Designing a nanobody against a Yersinia tail fiber assembly protein

A tryptophan in a loop near the target's C-terminus marks this site, which also spans a neighbouring helix. The target is a tail fiber assembly protein from Yersinia, and the binder is a nanobody. Nothing here is measured in a lab: structures and outcomes are all computed predictions.

Target sequence: MKGFEPSIPDTNGRPVWVNVPPPTPEQLAEIKAINMAQVKVDKSKLISDASDKVEILKDWIEAGQDKAAELKLWKSYRIALDDIDVSTAPDIEWPVAPQ

Starting nanobody: QVQLQESGGGLVQAGGSLRLSCAASGSTSSIDSMGWYRQAPGKQREFVAISNGEGSIYAGSVKGRFTISRDNAKNTVYLQMNSLEPEDTAVYYCNVFTSDARYWGQGTQVTVSA

The predicted pose of the binder on its target:
Amino acid sequence: MKGFEPSIPDTNGRPVWVNVPPPTPEQLAEIKAINMAQVKVDKSKLISDASDKVEILKDWIEAGQDKAAELKLWKSYRIALDDIDVSTAPDIEWPVAPQ
Amino acid sequence: QVQLQESGGGLVQAGGSLRLSCAASGSTSSIDSMGWYRQAPGKQREFVAISNGEGSIYAGSVKGRFTISRDNAKNTVYLQMNSLEPEDTAVYYCNVFTSDARYWGQGTQVTVSA
């Protein structure tokens, strides 16, 4: 039940509040599909960003920089993202990216 | 082969604290990272935290309240859980990555009452 909106006033001009009806099963399914689609987009973008970071870190390691711990952390982050079940949208526990 | 034993779960009032432990035994020299997932009744298992020994990643809902730490000499990971909320009620699973495989503990129940 999502609150109230003003209605047409009675014959004395005073507003009468009415309830907004609950979503239909069809409306609930549409909301779920929209939420899942948004989570899919967000998950895909975060995995792509993490993958770019992983590849950059590999390049630094090949050039002799000490980045092995950071690389492992970004890989762990990417695994946590991959574990996300989009069907639980919108109630997603997003991992926070390494900084 | 790695075996995992969780401990430290229990019943606590909202606002309280618990410390979970997970001890790894067996072929522990190949352990890369250790972490925690949780599963509430009727929900899917979800990420909580992971540590590679030098850095840590948290789920957004627990960052600032939960702290993961490791004792490498004991091959043990801890989860210090502060400011607990009823929504933190779940079975908490230890999760360990080695170079070749992923291992899960049997879980420890955490229950947070209002």
């Amino acid at each position: 039940m999502k609150g109230f909106e003003p209605s047409i006033p009675d014959t004395n001009g005073r507003p009468v509040w009415v309830n907004v009806p609950p979503p239909t099963p069809e409306q609930l399914a549409e909301i779920k599909a929209i939420n899942m689609a948004q989570v899919k987009v967000d998950k895909s973008k975060l995995i792509s960003d993490a993958s770019d970071k992983v590849e950059i870190l590999k390049d630094w390691i090949e050039a002799g920089q000490d980045k092995a711990a950071e690389l492992k952390l970004w890989k762990s982050y990417r695994i946590a993202l991959d574990d996300i079940d989009v069907s639980t949208a919108p109630d997603i526990e997003w991992p926070v990216a390494p900084q | 082969q790695v075996q995992l034993q969780e401990s430290g779960g229990g019943l606590v009032q909202a606002g309280g604290s618990l410390r979970l432990s997970c001890a790894a035994s067996g072929s522990t020299s190949s352990i890369d990272s250790m972490g925690w997932y949780r599963q509430a009744p009727g929900k899917q298992r979800e990420f909580v935290a992971i540590s590679n020994g030098e850095g840590s990643i948290y789920a957004g809902s627990v960052k600032g309240r939960f702290t993961i730490s490791r004792d490498n000499a004991k091959n043990t990971v801890y989860l210090q859980m502060n400011s607990l909320e009823p929504e933190d009620t779940a079975v908490y699973y230890c999760n360990v990555f080695t170079s070749d495989a992923r291992y899960w503990g049997q879980g420890t129940q955490v229950t947070v009452s209002a």

Numbering runs sequentially along each chain, without an antibody scheme. Every edit is in the binder, and each variant is built on and compared with the running best, initially the starting nanobody.

Problem. In CDR2, I50 packs on target S76, G55 grazes target L73, and A59 brushes target E93 through V96. Is the combination I50V, G55R and A59V a predicted upgrade for binding?

Solution. Yes, a predicted upgrade, and this becomes the running best. V50 still meets S76, and V59 packs on E93 and W94. R55 forms a salt bridge with target E70, lies against L73 and hydrogen bonds to the backbone of target Q99. The added charge pairing and packing plausibly help, though no edit can be credited alone.

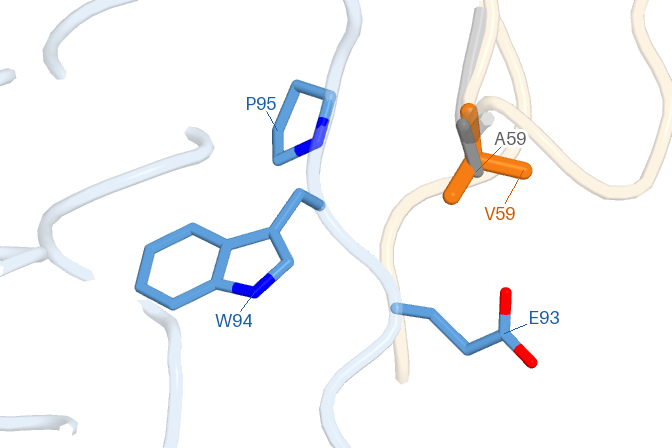
A59V beside target E93, W94 and P95, with the old side chain gray, the new one orange and target residues blue. Throughout, dashed lines are the polar contacts of just the one model drawn; the discussion ignores those that don't recur across predictions.

Problem. Y58 in CDR2 makes a backbone-to-backbone hydrogen bond with target V96. Does Y58H give tighter, looser or the same predicted binding?

Solution. Looser, as modelled. H58 keeps that bond, so the contacts leave the loss unexplained.

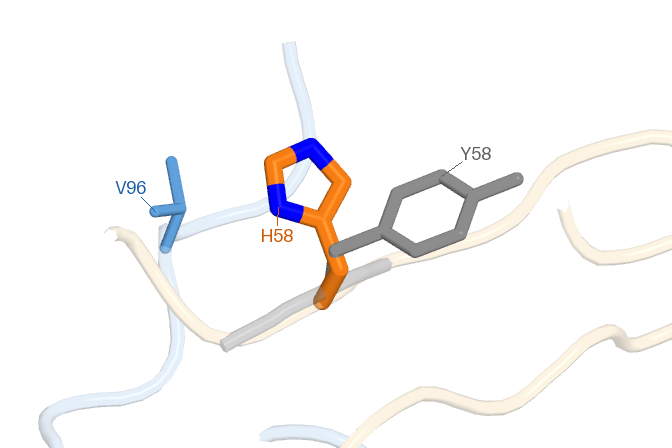
Y58H beside target V96.

Problem. V59 rests against target E93 and W94. Is complex formation predicted to be favoured or disfavoured by V59F?

Solution. Strongly disfavoured, with no reliable complex predicted. A phenyl ring is probably too bulky for a space that accommodates alanine or valine.

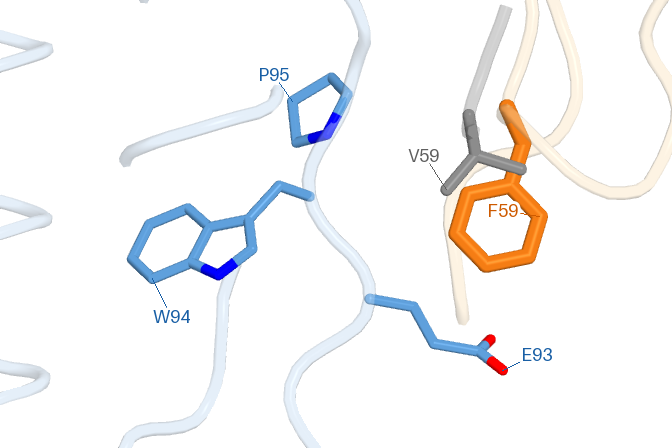
V59F with target E93, W94 and P95.

Problem. I57 in CDR2 packs against target L73, Y77 and P98. Does the I57T variant show enhanced predicted affinity?

Solution. No, predicted affinity is diminished. T57 hydrogen bonds to the backbone of target V96 but gives up the packing. A polar bond seems a poor trade for covering this hydrophobic patch.

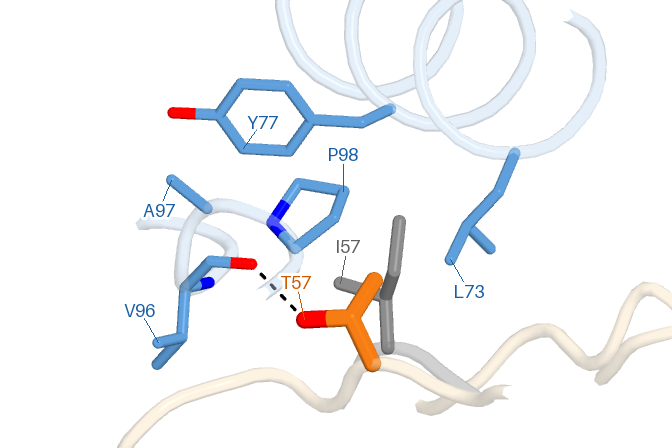
I57T among target L73, Y77, V96 and P98.

Problem. In CDR2, V50 touches target S76, N52 hydrogen bonds to the backbone of target A69, and E54 skims A69. With V50P, N52D and E54G, would predicted binding get stronger?

Solution. No, it is expected to weaken greatly, and the binder finds no dependable placement. Proline may distort the strand, or aspartate may be repelled by target E70, but the effects cannot be separated.

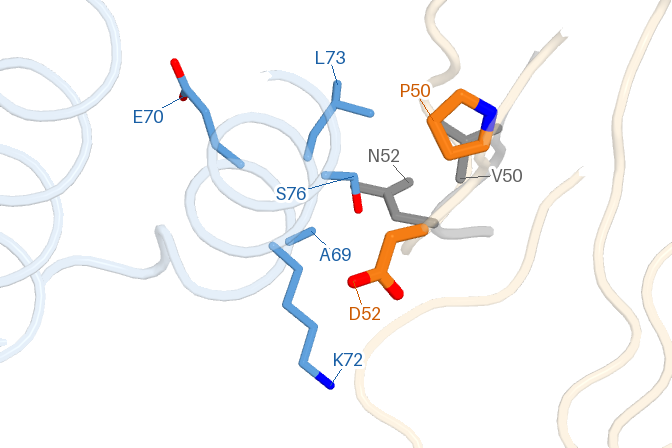
N52D and V50P near target A69, E70 and S76.

Problem. D32 in CDR1 packs and forms a salt bridge with target K72, while N52 and Y58 bond to the target's backbone. Do D32E, N52M and Y58F make a weaker predicted binder?

Solution. Yes, weaker in the prediction. E32 has no stable target contact, M52 packs on K72, and F58 keeps the bond to target V96. Packing on target S76 passes from V50 to I57. The lost salt bridge is a plausible cause, though not isolated here.

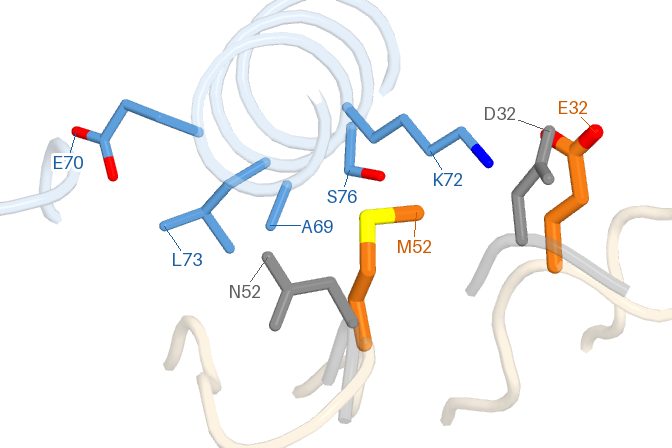
N52M and D32E near target A69 and K72.

Problem. E54 and S56 in CDR2 only brush target A69 and L73, respectively, and Y58 bonds to target V96. Is the set E54Y, S56E and Y58F a predicted upgrade?

Solution. No, a predicted downgrade. Y54 gains packing on A69, E56 remains peripheral, and F58 retains the backbone bond. These contacts offer no clear cause.

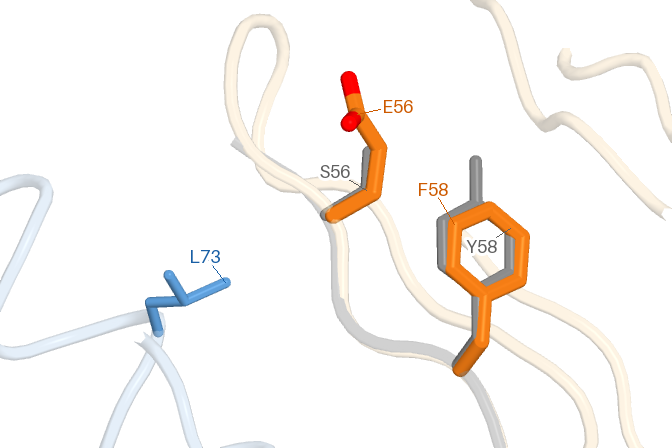
Y58F and S56E, shown with target L73.

Problem. D32 pairs its negative charge with target K72. What is the predicted verdict on D32Q: tighter, looser or the same?

Solution. Predicted binding is looser. Q32 still packs on K72, but a neutral amide cannot form the salt bridge, which likely accounts for the loss.

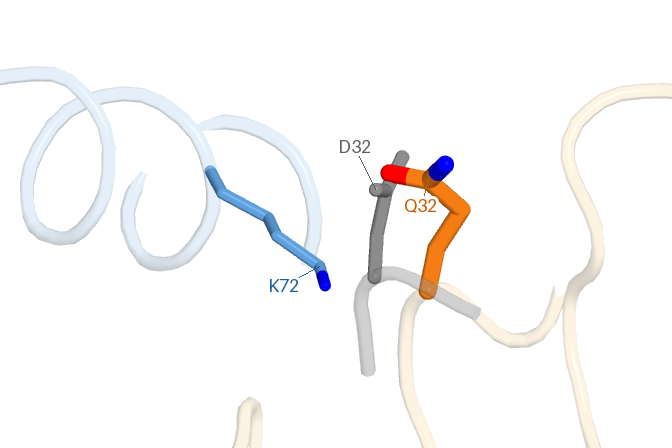
D32Q beside target K72.

Problem. S56 makes only glancing contact with target L73. Is predicted complex formation favoured or disfavoured by S56N?

Solution. Disfavoured in the model. N56 touches L73 just as lightly, so the reason is not apparent.

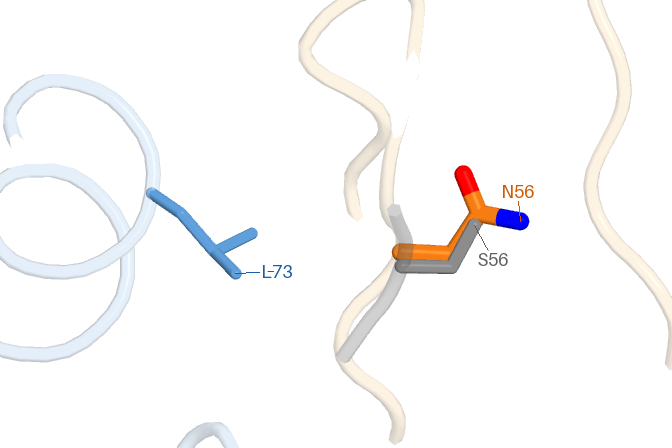
S56N beside target L73.

Problem. R102 in CDR3 forms a salt bridge with target D83. Does the R102H variant show enhanced predicted affinity?

Solution. No, predicted affinity is sharply diminished, and no convincing complex emerges. Histidine is shorter and mostly uncharged, so it probably cannot sustain the pairing.

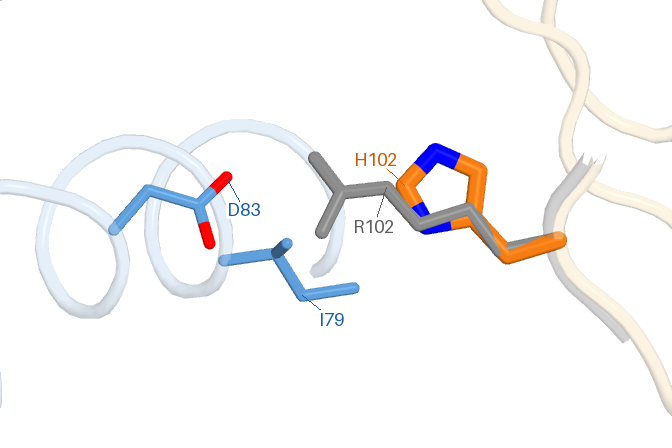
R102H laid onto the earlier design's pose, with target I79 and D83.

Problem. R55 engages target E70, L73 and the Q99 backbone. If the binder carried R55Y, would predicted binding get stronger?

Solution. No, it is expected to weaken greatly, leaving the binding position uncertain. Tyrosine could cover a leucine but has no positive charge for E70. This suggests that arginine matters in its own right.

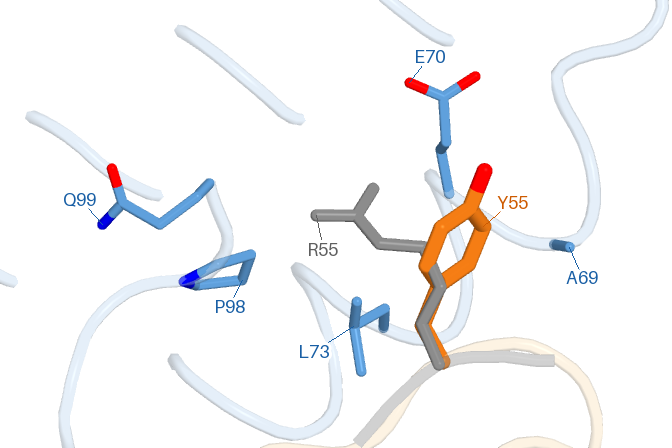
R55Y among target E70, L73 and Q99.

Problem. N52 bonds to target A69, R55 pairs with target E70, and F97 in CDR3 packs on target I79. Do N52S, R55T and F97W make a weaker predicted binder?

Solution. Yes, far weaker as computed, with no trustworthy arrangement of the chains. Losing R55 may be enough, given R55Y, so little can be concluded about the other edits.

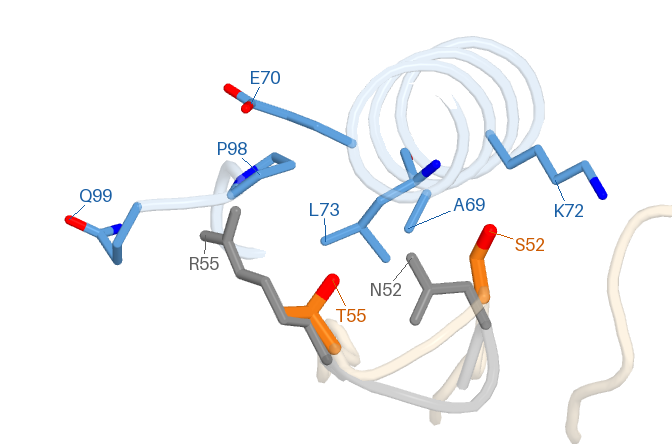
N52S and R55T near target A69, E70, L73 and Q99.

Problem. D32 sits against target K72 in a salt bridge. Is D32N a predicted upgrade over the running best?

Solution. No, a large predicted downgrade, without a reliable complex. Asparagine keeps nearly the same shape, which points to charge as the missing ingredient. Why it fares worse than glutamine is unclear.

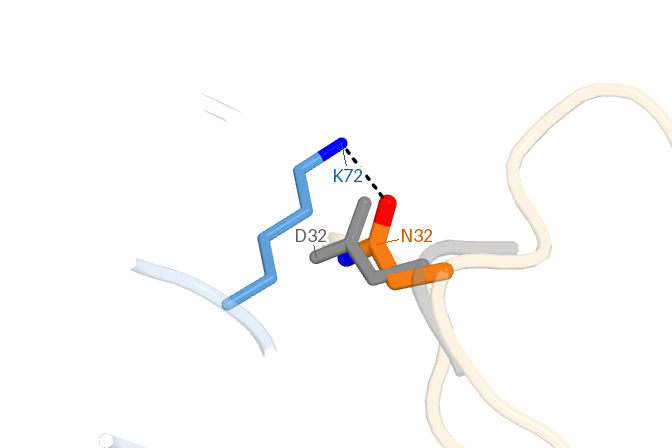
D32N beside target K72.

Problem. E54 and S56 lie at the interface's edge, while I57 covers target L73, Y77 and P98. Do E54V, S56Y and I57F give tighter, looser or the same predicted binding?

Solution. Much looser in the prediction, with no settled placement. The new rings may crowd the patch, but the blame cannot be assigned to one edit.

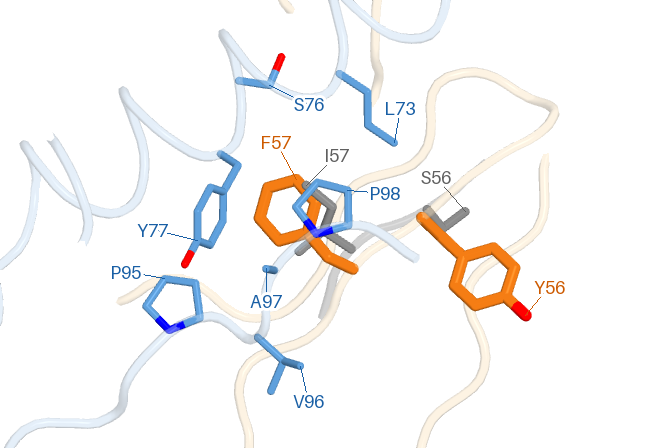
I57F and S56Y near target L73, Y77 and P98.

Problem. R102 offers a positive charge to target D83. Is predicted complex formation favoured or disfavoured by R102W?

Solution. Heavily disfavoured, with no credible complex modelled. Tryptophan's bulk apparently cannot stand in for a charge.

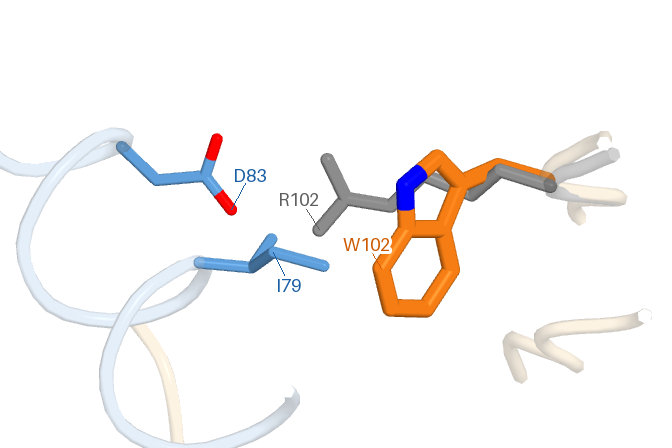
R102W laid onto the earlier design's pose, with target I79 and D83.

Problem. The long side chain of R102 reaches target D83. Does the R102G variant show enhanced predicted affinity?

Solution. No, predicted affinity falls steeply, and the docking is again uncertain. Small and large replacements both fare badly, which implicates the lost salt bridge more than crowding.

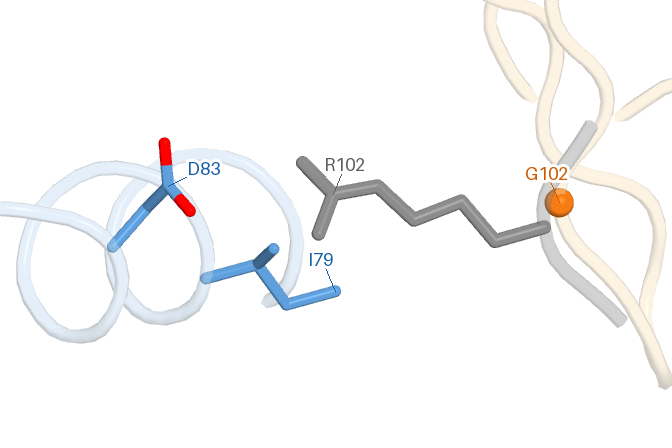
R102G with target I79 and D83.

Problem. R55 pairs with target E70, I57 packs on target L73, Y77 and P98, and V59 meets target E93 and W94. With R55N, I57V and V59A, would predicted binding get stronger?

Solution. No, it is expected to weaken greatly, and no dependable complex results. The variant removes a charge and trims hydrophobic side chains, any of which could contribute.

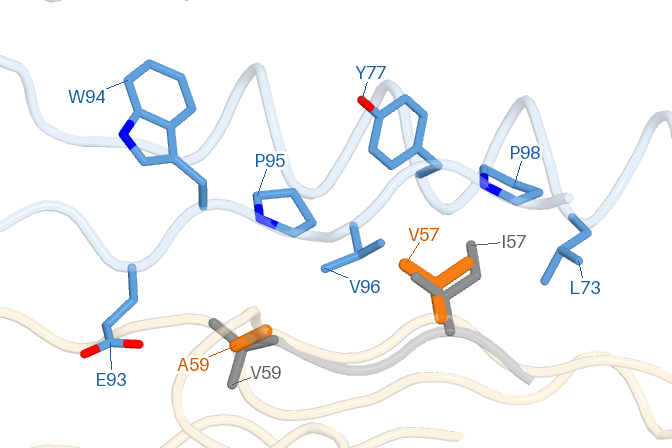
I57V and V59A among target L73, Y77, E93, W94 and P98.

Problem. N52 hydrogen bonds to the backbone of target A69. Does N52V make a weaker predicted binder?

Solution. No, a far stronger predicted binder, and it becomes the running best. V52 gives up the bond and packs on target K72 and L73. I57 takes over from V50 against target S76, and D32 stops packing on K72 but keeps its salt bridge. A compact hydrophobic group probably suits the leucine and the lysine's carbon chain better than an amide does. Methionine also reached K72, but its companion edits cloud that comparison.

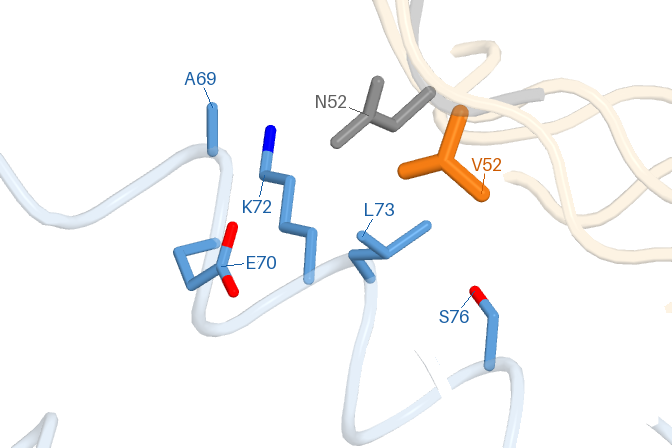
N52V beside target A69, K72 and L73.

The overall best carries I50V, N52V, G55R and A59V. Its interface is modelled with confidence, and it is predicted to bind far better than the starting nanobody.

Final nanobody: QVQLQESGGGLVQAGGSLRLSCAASGSTSSIDSMGWYRQAPGKQREFVAVSVGERSIYVGSVKGRFTISRDNAKNTVYLQMNSLEPEDTAVYYCNVFTSDARYWGQGTQVTVSA

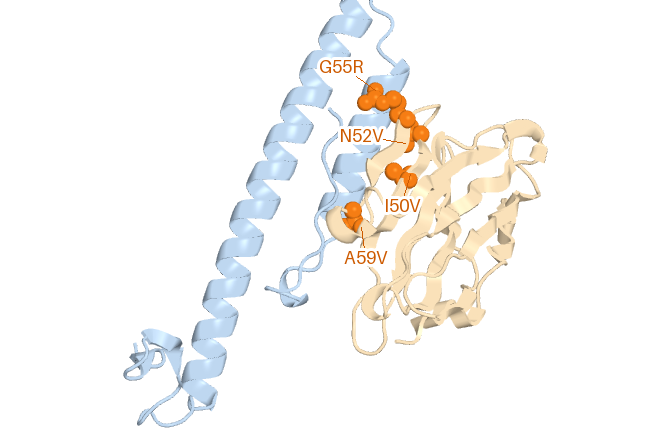
The whole final complex, with the target pale blue, the binder pale orange and side chains that differ from the start as orange spheres.

The predictions favour a binder that matches the charges along the target's helix: aspartate at 32 for target K72, arginine at 55 for target E70, and arginine at 102 for target D83. They also favour modest aliphatic side chains: valine at 52 against target K72 and L73, isoleucine at 57 across target L73, S76, Y77 and P98, and valine at 59 against target E93 and W94.

Binder Y58 and G60 pair with the target loop's backbone at V96 and W94. Other framework contacts persist but are untested, including Y37 with target D83, R38 with target E93, and F47 with target A80 and P95.

The predictions argue against neutralising binder positions 32, 55 or 102, and against threonine at 57, phenylalanine at 59, histidine at 58 or asparagine at 56. They favour keeping the salt bridges and covering the hydrophobic surface with compact side chains.